# Mutating a minibinder against an archaeal DNA-binding protein

The starting design was an 88-residue helical minibinder that laid its second and third helices against a DNA-binding protein from a Thermoprotei archaeon. All structures and binding effects described here came from computation, not measurement.

Target sequence: MSSSNRELALAYLEDAEYAFEEAMRAYKRRLFHRTIRRAQECVELSLKALLRLYGVEYPRTHEVSSSLMLIKDRLPEWLRQRLNYIVETSIKLSLQRAPSFYGDEMRRIPAKRLFNEKDATDALKRARIVLELVKKLIEEWSQVPS

Starting binder sequence: HDLLEDFLDSLSDFVSSPDGSSSFYSFLRDNDSTIIEILSRLMKGGNVEVLSAFISLIFEIAQGDFDRDEIRELIAELRRAARRYRRR

A model of the two together, with the target as the first chain:
Amino acid sequence: MSSSNRELALAYLEDAEYAFEEAMRAYKRRLFHRTIRRAQECVELSLKALLRLYGVEYPRTHEVSSSLMLIKDRLPEWLRQRLNYIVETSIKLSLQRAPSFYGDEMRRIPAKRLFNEKDATDALKRARIVLELVKKLIEEWSQVPS
Amino acid sequence: HDLLEDFLDSLSDFVSSPDGSSSFYSFLRDNDSTIIEILSRLMKGGNVEVLSAFISLIFEIAQGDFDRDEIRELIAELRRAARRYRRR
Repeated sequence: MSSSNRELALAYLEDAEYAFEEAMRAYKRRLFHRTIRRAQECVELSLKALLRLYGVEYPRTHEVSSSLMLIKDRLPEWLRQRLNYIVETSIKLSLQRAPSFYGDEMRRIPAKRLFNEKDATDALKRARIVLELVKKLIEEWSQVPS
Repeated sequence: HDLLEDFLDSLSDFVSSPDGSSSFYSFLRDNDSTIIEILSRLMKGGNVEVLSAFISLIFEIAQGDFDRDEIRELIAELRRAARRYRRR
């Protein structure tokens, strides 16, 4: 069970790393809405990797924070201490996902103008932190006594 | 002074707006720091029912594929859950 879960988690983590690299490339091209789009994907996939590692079912959605709260007490202390940041990041980037594709249709602002460099920098920082936390968890998973 | 109830009042007013073309994305973006603060408080409080209802409400709006009647019902359910929690 746990080694199969670890293998599935690694697959999600690999895809999360690809998404982060794409976010970085979009950032270098100053395509900040695309940066945010890929950063959100990175966080989503990272958290799905975490949930797979714990064998937790989750809805097929872009936001999985409620599932994380259900397993809060099963997380190691160093990760539990960061759980608020992880959930806040997941929600924040989920709120930015649809506007990063469609802009603000009501105010007639295209996605490219809706987000600036500061928004993209924040999204990248948040995605990197979440990605690294999940990488650490998976690395330590085989070392955790059961 | 209840940050969640204040937010729900603002959202209810927004949903009741007669212009019909209001953008929930703009509302949520304008209120993102308030949403994050509410989320933080709910996580500290440990009431999974209220927290889950709040996340569901925000997520449904963020998906952008809903109608105003559904949002009104989610708001009503969240208020009921919050009232049950406050009695404890």

Binder L28, I35, I36, L39 and M43 of helix 2 lay along a helical stretch of the target from N84 to L95. Nearby, binder Y25, S26, R29 and D30 reached target A98, P99, D104, R107 and L114. From helix 3, L51, I55 and F59 covered the target between T61 and M69, while I58 and A62 met target L95. Each design was made from, and compared with, the current lead, meaning the best binder up to that point.

## 1. S40R

Variant S40R behaved as an improved binder in the prediction. The serine in helix 2 had hardly reached target E88, whereas the arginine lay against it and formed a salt bridge. A long, positive side chain evidently suited this acidic neighbor, and the design became the current lead.

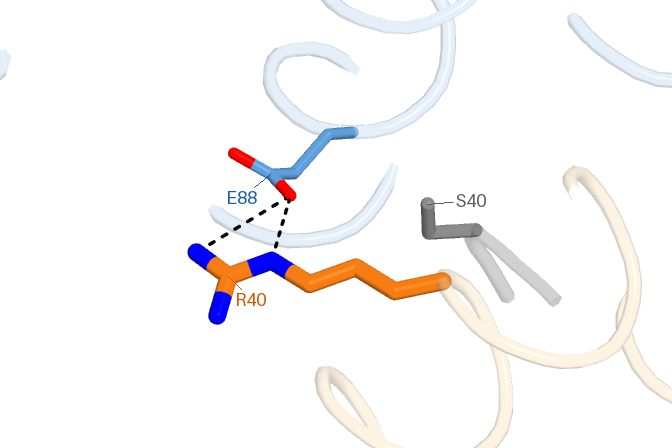
S40R beside target E88, with the old side chain in gray, the new one in orange and target residues in blue. These views use one predicted model apiece and draw its polar contacts as dashes; a bond that most other predictions lack is treated as absent in the text.

## 2. L51A

With L51A, affinity for the target was expected to decrease. The leucine in helix 3 had rested on target M69, which alanine was too short to reach consistently. Binder Y25 and F59 also lost contact with target P99 and T61, so removing hydrophobic bulk may have loosened the wider fit. Leucine was retained.

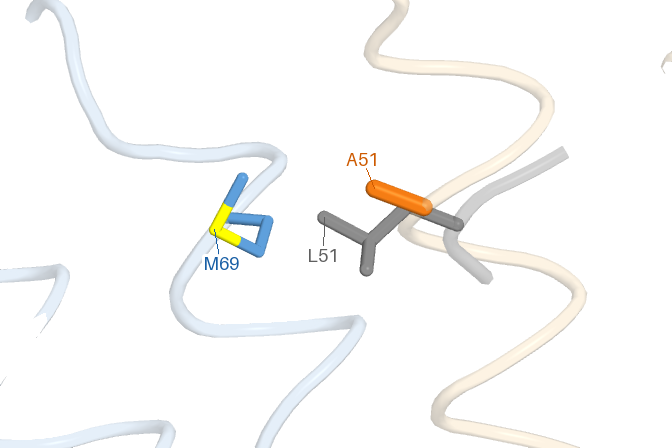
L51A and target M69.

## 3. Y25H/R40V

Here Y25H/R40V lowered predicted binding. Histidine at binder position 25 touched target A98 where tyrosine had touched P99, and valine gave up the salt bridge to target E88. Losing that recently gained charge pair was a likely cause, although the histidine may have contributed. Neither mutation was kept.

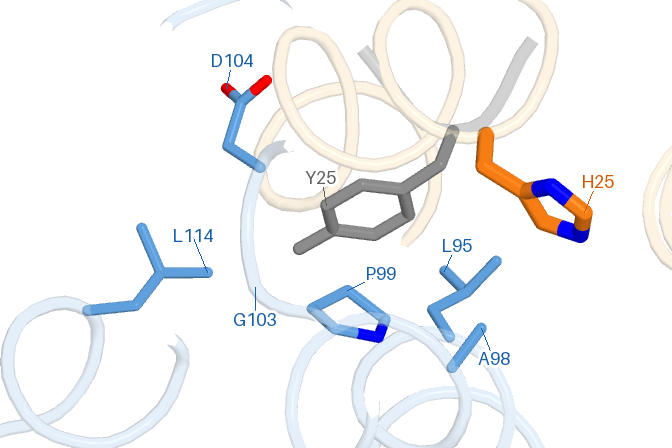
Y25H among target L95, A98, P99, G103, D104 and L114.

## 4. D30E/L39W

Set against the current lead, D30E/L39W was predicted to bind less well. Glutamate kept the charge of binder D30 but not its salt bridge to target R107. Tryptophan still met target V87 and I91 but lost E88, and binder M43 came off target N84. The large ring may have fitted poorly between the helices, but the two mutations could not be separated, and both were dropped.

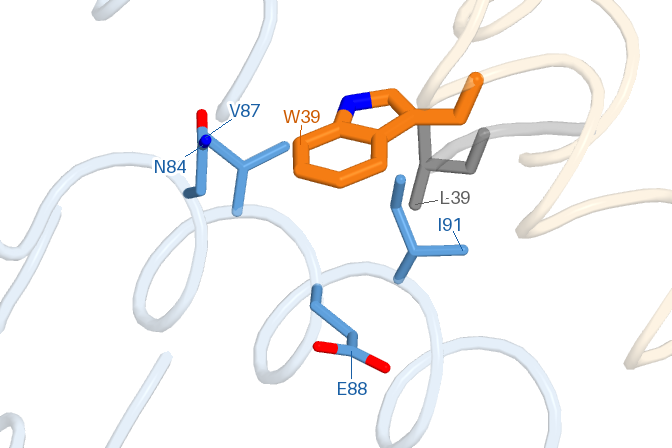
L39W with target N84, V87, E88 and I91.

## 5. D30N/L51I

In this binder, D30N/L51I did not appreciably alter computed binding. Isoleucine preserved the hydrophobic contact with target M69, while the neutral asparagine only grazed target R107. This suggested that the salt bridge at position 30 was dispensable, unless the isoleucine masked its loss. The current lead stood.

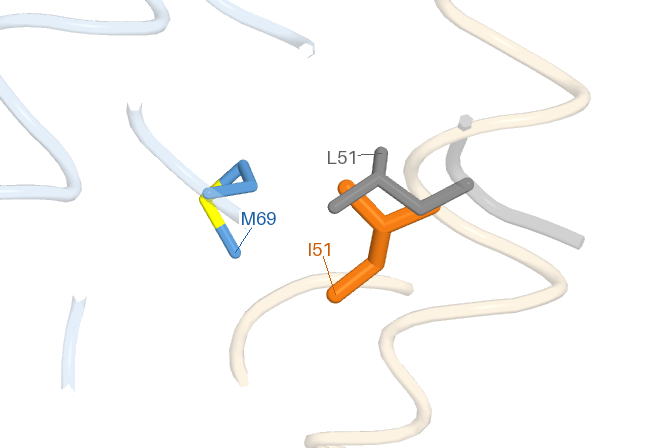
L51I next to target M69.

## 6. I36D/F59Y

With I36D/F59Y, the modelled binder held the target less firmly. Binder I36 had leaned on target E88; aspartate scarcely touched it and brought a potentially repulsive negative charge. Tyrosine at position 59 kept target H62 but lost the phenylalanine's contacts with T61 and E63. Either change could have been responsible, and both were discarded.

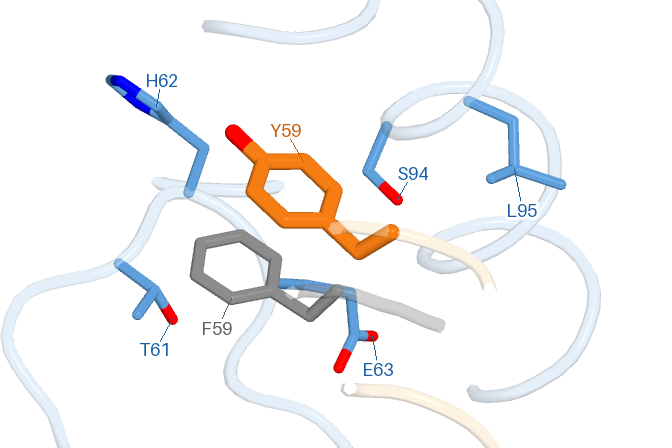
F59Y with target T61, H62, E63, S94 and L95.

## 7. L28Y/R29I

Variant L28Y/R29I was predicted to be equivalent to the current lead. Tyrosine took over the leucine's contact with target L95. Binder R29 had only brushed target L114 and F115, while isoleucine settled on P99, D104 and L114. Binder Y25 and F59 lost target P99 and T61, however, perhaps cancelling any benefit. The pair was not adopted.

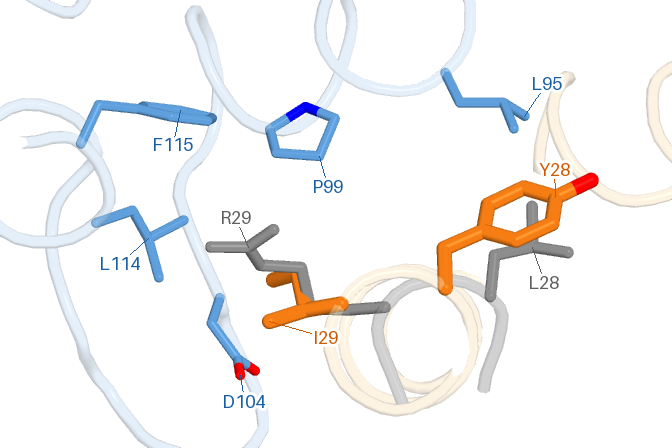
L28Y and R29I with target L95, P99, D104, L114 and F115.

## 8. S23N/R40I

Affinity was expected to fall with S23N/R40I. Asparagine made fuller contact with target M106 than serine had, but isoleucine could not replace the salt bridge to target E88. As with valine in design 3, a branched hydrophobic residue at position 40 accompanied a setback, pointing to the value of arginine. The current lead was unchanged.

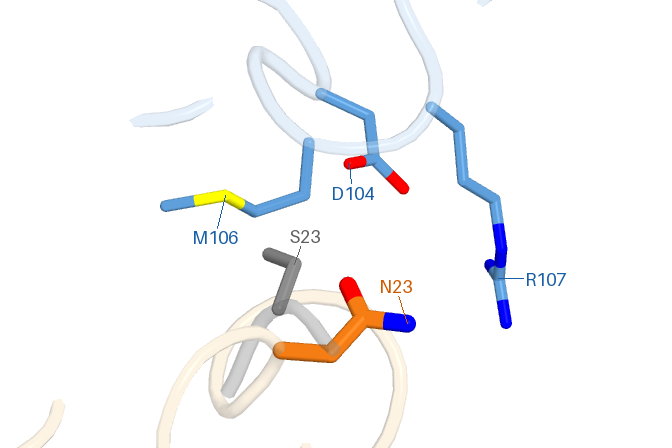
S23N near target D104, M106 and R107, with the old binder superimposed on the new pose.

## 9. I36V/I55V

Here I36V/I55V lowered modelled binding. Each mutation removed one carbon from a binder side chain. V36 largely withdrew from target E88, and V55 kept target I91 but lost S66. One or both positions apparently needed the extra reach, so the isoleucines stayed.

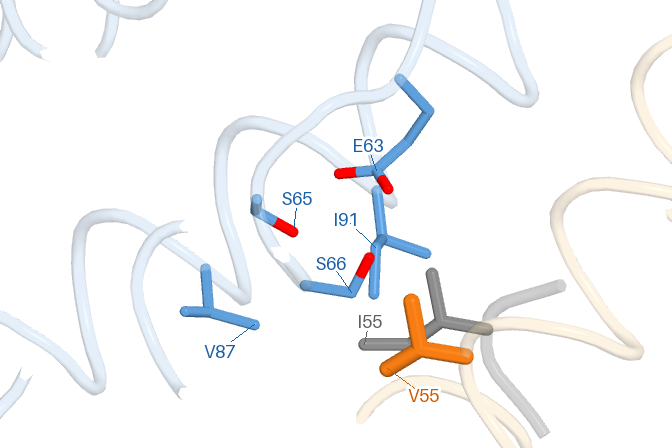
I55V among target E63, S65, S66, V87 and I91.

## 10. R29Y/A62Q

Compared with the current lead, R29Y/A62Q showed superior predicted binding. Where arginine had made only glancing contact, tyrosine lay on target P99, L114 and F115, a nonpolar patch well suited to an aromatic ring. Glutamine merely skimmed target S94 and L95, replacing the alanine's packing on L95. The contacts made tyrosine the likelier contributor, but it was not tested alone. Both mutations were carried forward.

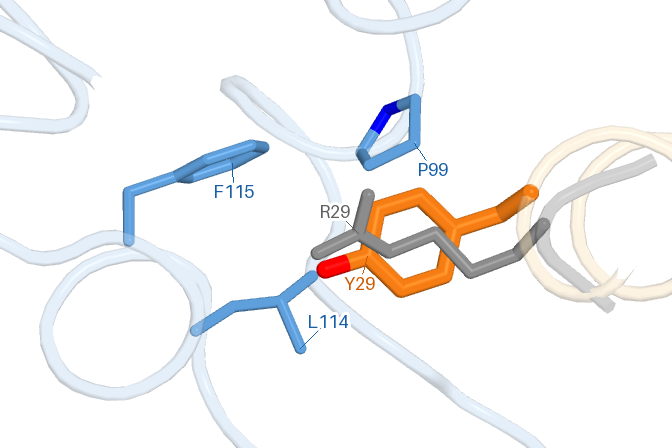
R29Y with target P99, L114 and F115.

## 11. Q62H

In this binder, Q62H reduced computed binding. The histidine in helix 3 pressed against target S94 and hydrogen-bonded to its backbone, where glutamine had made only light contact. These added interactions did not explain the decline. Glutamine was retained.

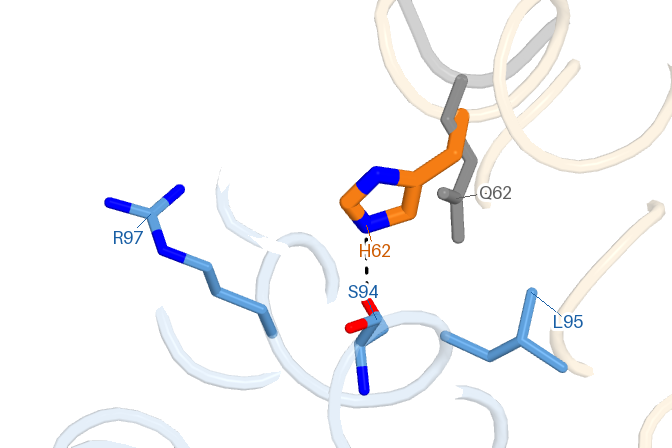
Q62H with target S94, L95 and R97.

## 12. V48D/L51V

With V48D/L51V, the binder was predicted to hold the target more firmly. Binder V48 had no lasting partner, but aspartate touched target M69 and K72 and formed a salt bridge with the lysine. Position 51 made only faint contact with M69 before and after. Elsewhere, binder Y25 regained target P99 and hydrogen-bonded to E105, and binder I36 reached target I91. The new charge pair plausibly helped, and both mutations entered the current lead.

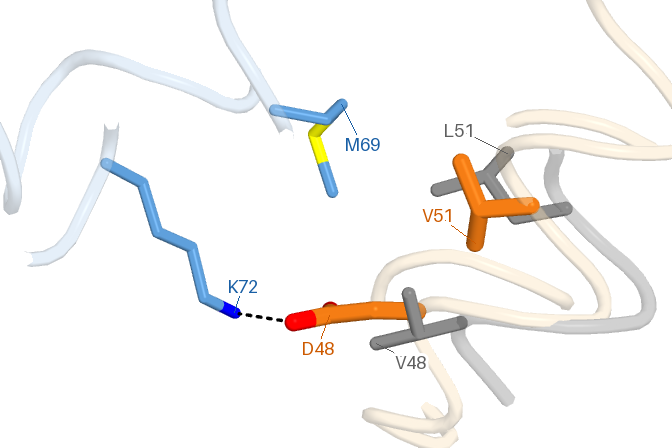
V48D and L51V facing target M69 and K72.

## 13. S26R/D32Y

Variant S26R/D32Y behaved as a compromised binder in the model. Arginine, like the serine before it, hardly engaged target M106. Tyrosine lay on target K92 and L95, where aspartate had just brushed L95. The contacts offered no clear explanation, though removing an acid and adding a base near target K92 and R107 may have been unfavorable. Neither was kept.

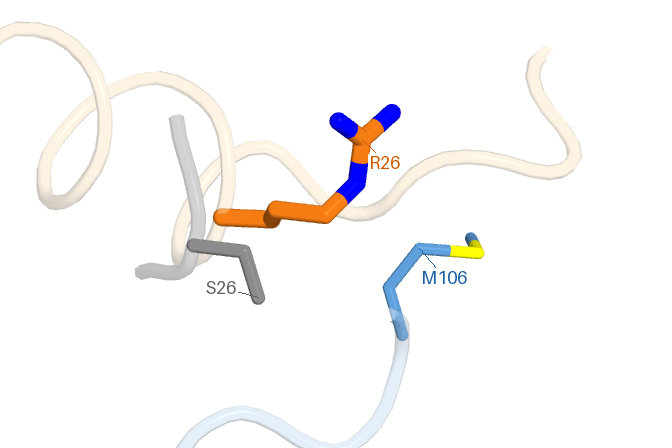
S26R near target M106.

## 14. S23K/S52I

Affinity was expected to increase with S23K/S52I. Binder S23 had no consistent contact, whereas lysine reached target M106, presumably with the nonpolar part of its chain. In helix 3, isoleucine covered target M69 and L70, a hydrophobic surface that serine had left almost unused. Binder Q62 also gained a hydrogen bond to the backbone of target S94. The pair became part of the current lead.

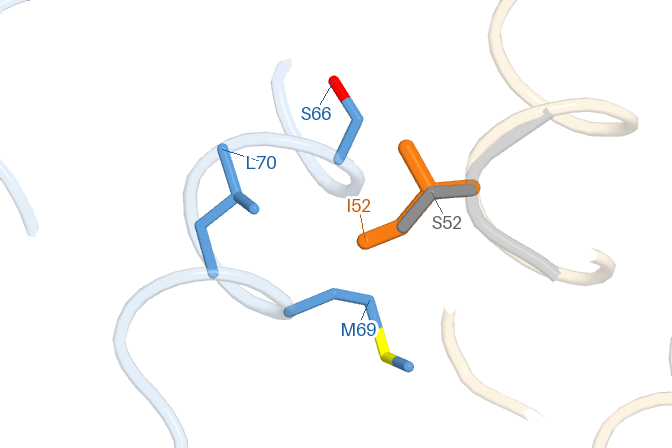
S52I with target S66, M69 and L70.

## 15. E5Y/K23N

Here E5Y/K23N kept predicted binding steady. Binder position 5, in helix 1, stayed clear of the target with either residue. Asparagine gave up most of the lysine's contact with target M106 at no evident cost, hinting that isoleucine had mattered more in design 14. The current lead was kept.

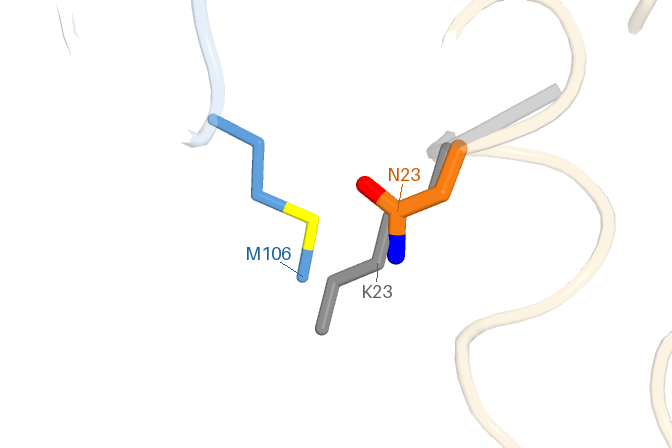
K23N beside target M106.

## 16. I36R

The I36R variant was computed to bind more weakly than the current lead. Isoleucine had fitted against target E88, I91 and K92. Arginine formed a salt bridge with E88, but lost I91 and put its positive charge close to K92, while binder R40 stopped packing against E88. The residue that had helped at position 40 thus seemed ill suited to a site with a hydrophobic floor and both charges around it. Isoleucine remained.

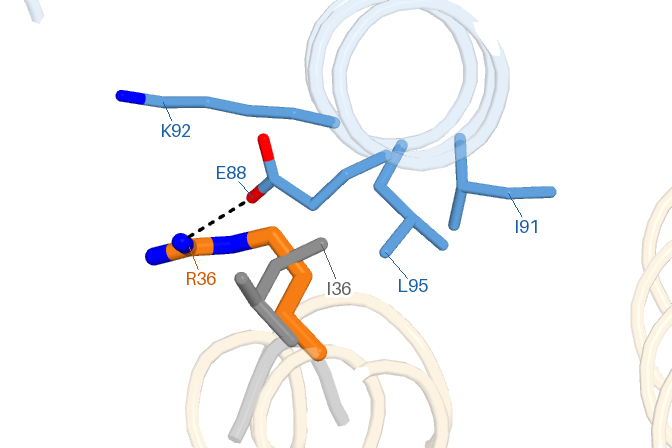
I36R among target E88, I91, K92 and L95.

## 17. I36L/S56D

In this binder, I36L/S56D left modelled binding essentially unaltered. Leucine lost target E88 but kept I91 and K92, consistent with position 36 accepting a hydrophobic residue of the same size. Aspartate hydrogen-bonded to target S66, where the binder's serine had no partner. The pair was not carried forward.

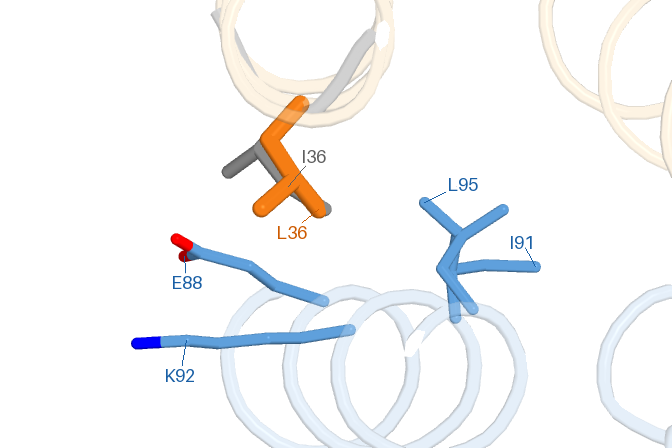
I36L among target E88, I91, K92 and L95.

## 18. F59G

With F59G, the binder was predicted to hold the target about as firmly. Removing the ring eliminated its contact with target T61, in a loop, and binder D48 also lost its packing against target K72. The phenylalanine therefore seemed to contribute little at this stage, though it stayed in the current lead.

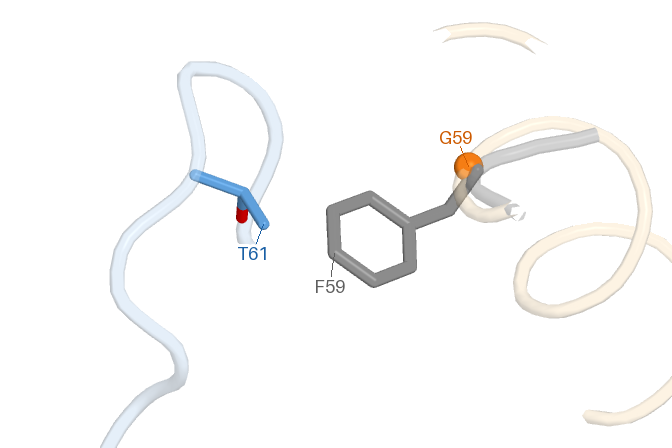
F59G and target T61.

## 19. L3E/S56D

Variant L3E/S56D behaved in the prediction much like the current lead. Binder position 3 lay away from the interface before and after. D56 hydrogen-bonded to target H62 and S66, and binder I55 gained contact with target E63. These polar bonds may only have repaid the cost of stripping water from the aspartate. Neither mutation was adopted.

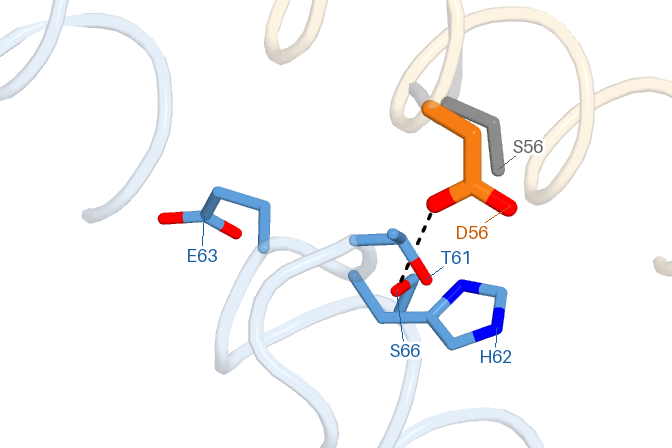
L3E/S56D at binder position 56, with target T61, H62, E63 and S66.

## The final design and what the target favored

The best binder overall was design 14, carrying S23K/R29Y/S40R/V48D/L51V/S52I/A62Q. It was predicted to bind far better than the starting design, with a confidently modelled interface.

Final binder sequence: HDLLEDFLDSLSDFVSSPDGSSKFYSFLYDNDSTIIEILRRLMKGGNDEVVIAFISLIFEIQQGDFDRDEIRELIAELRRAARRYRRR

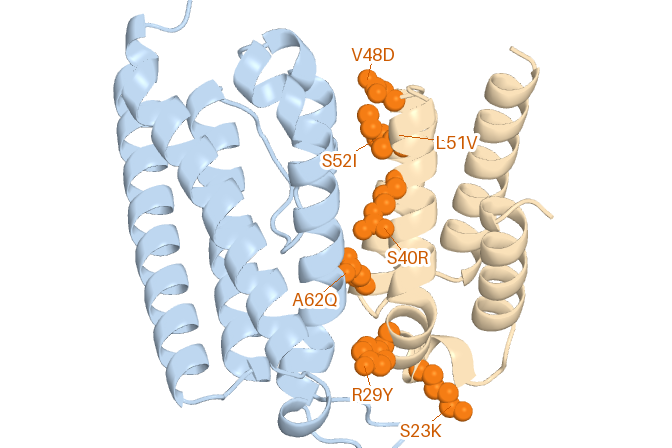
The whole final complex, with the target in pale blue, the binder in pale orange and the side chains that differ from the start as orange spheres.

The predictions favored a hydrophobic center, with binder L28, I35, I36, L39 and I55 covering target V87, I91 and L95. Position 36 did best with isoleucine or leucine. On either side, the improved designs placed tyrosine at position 29 on target P99 and L114, and isoleucine at position 52 on target M69 and L70, although each arrived with a second mutation. Position 51 accepted leucine, isoleucine or valine in the designs tried.

Around this center, the predictions favored complementary charges: arginine at binder position 40 for target E88, the only gain shown by a single mutation, and probably aspartate at position 48 for target K72. Positions 23, 56 and 59 and the sites tried in helix 1 appeared more forgiving.

The predictions argued against alanine at position 51, histidine in place of Q62 and arginine at position 36. Less certainly, they disfavored aspartate at 36, valine at 36 or 55, tryptophan at 39 and hydrophobic replacements for R40. An added hydrogen bond or salt bridge did not by itself ensure better predicted binding.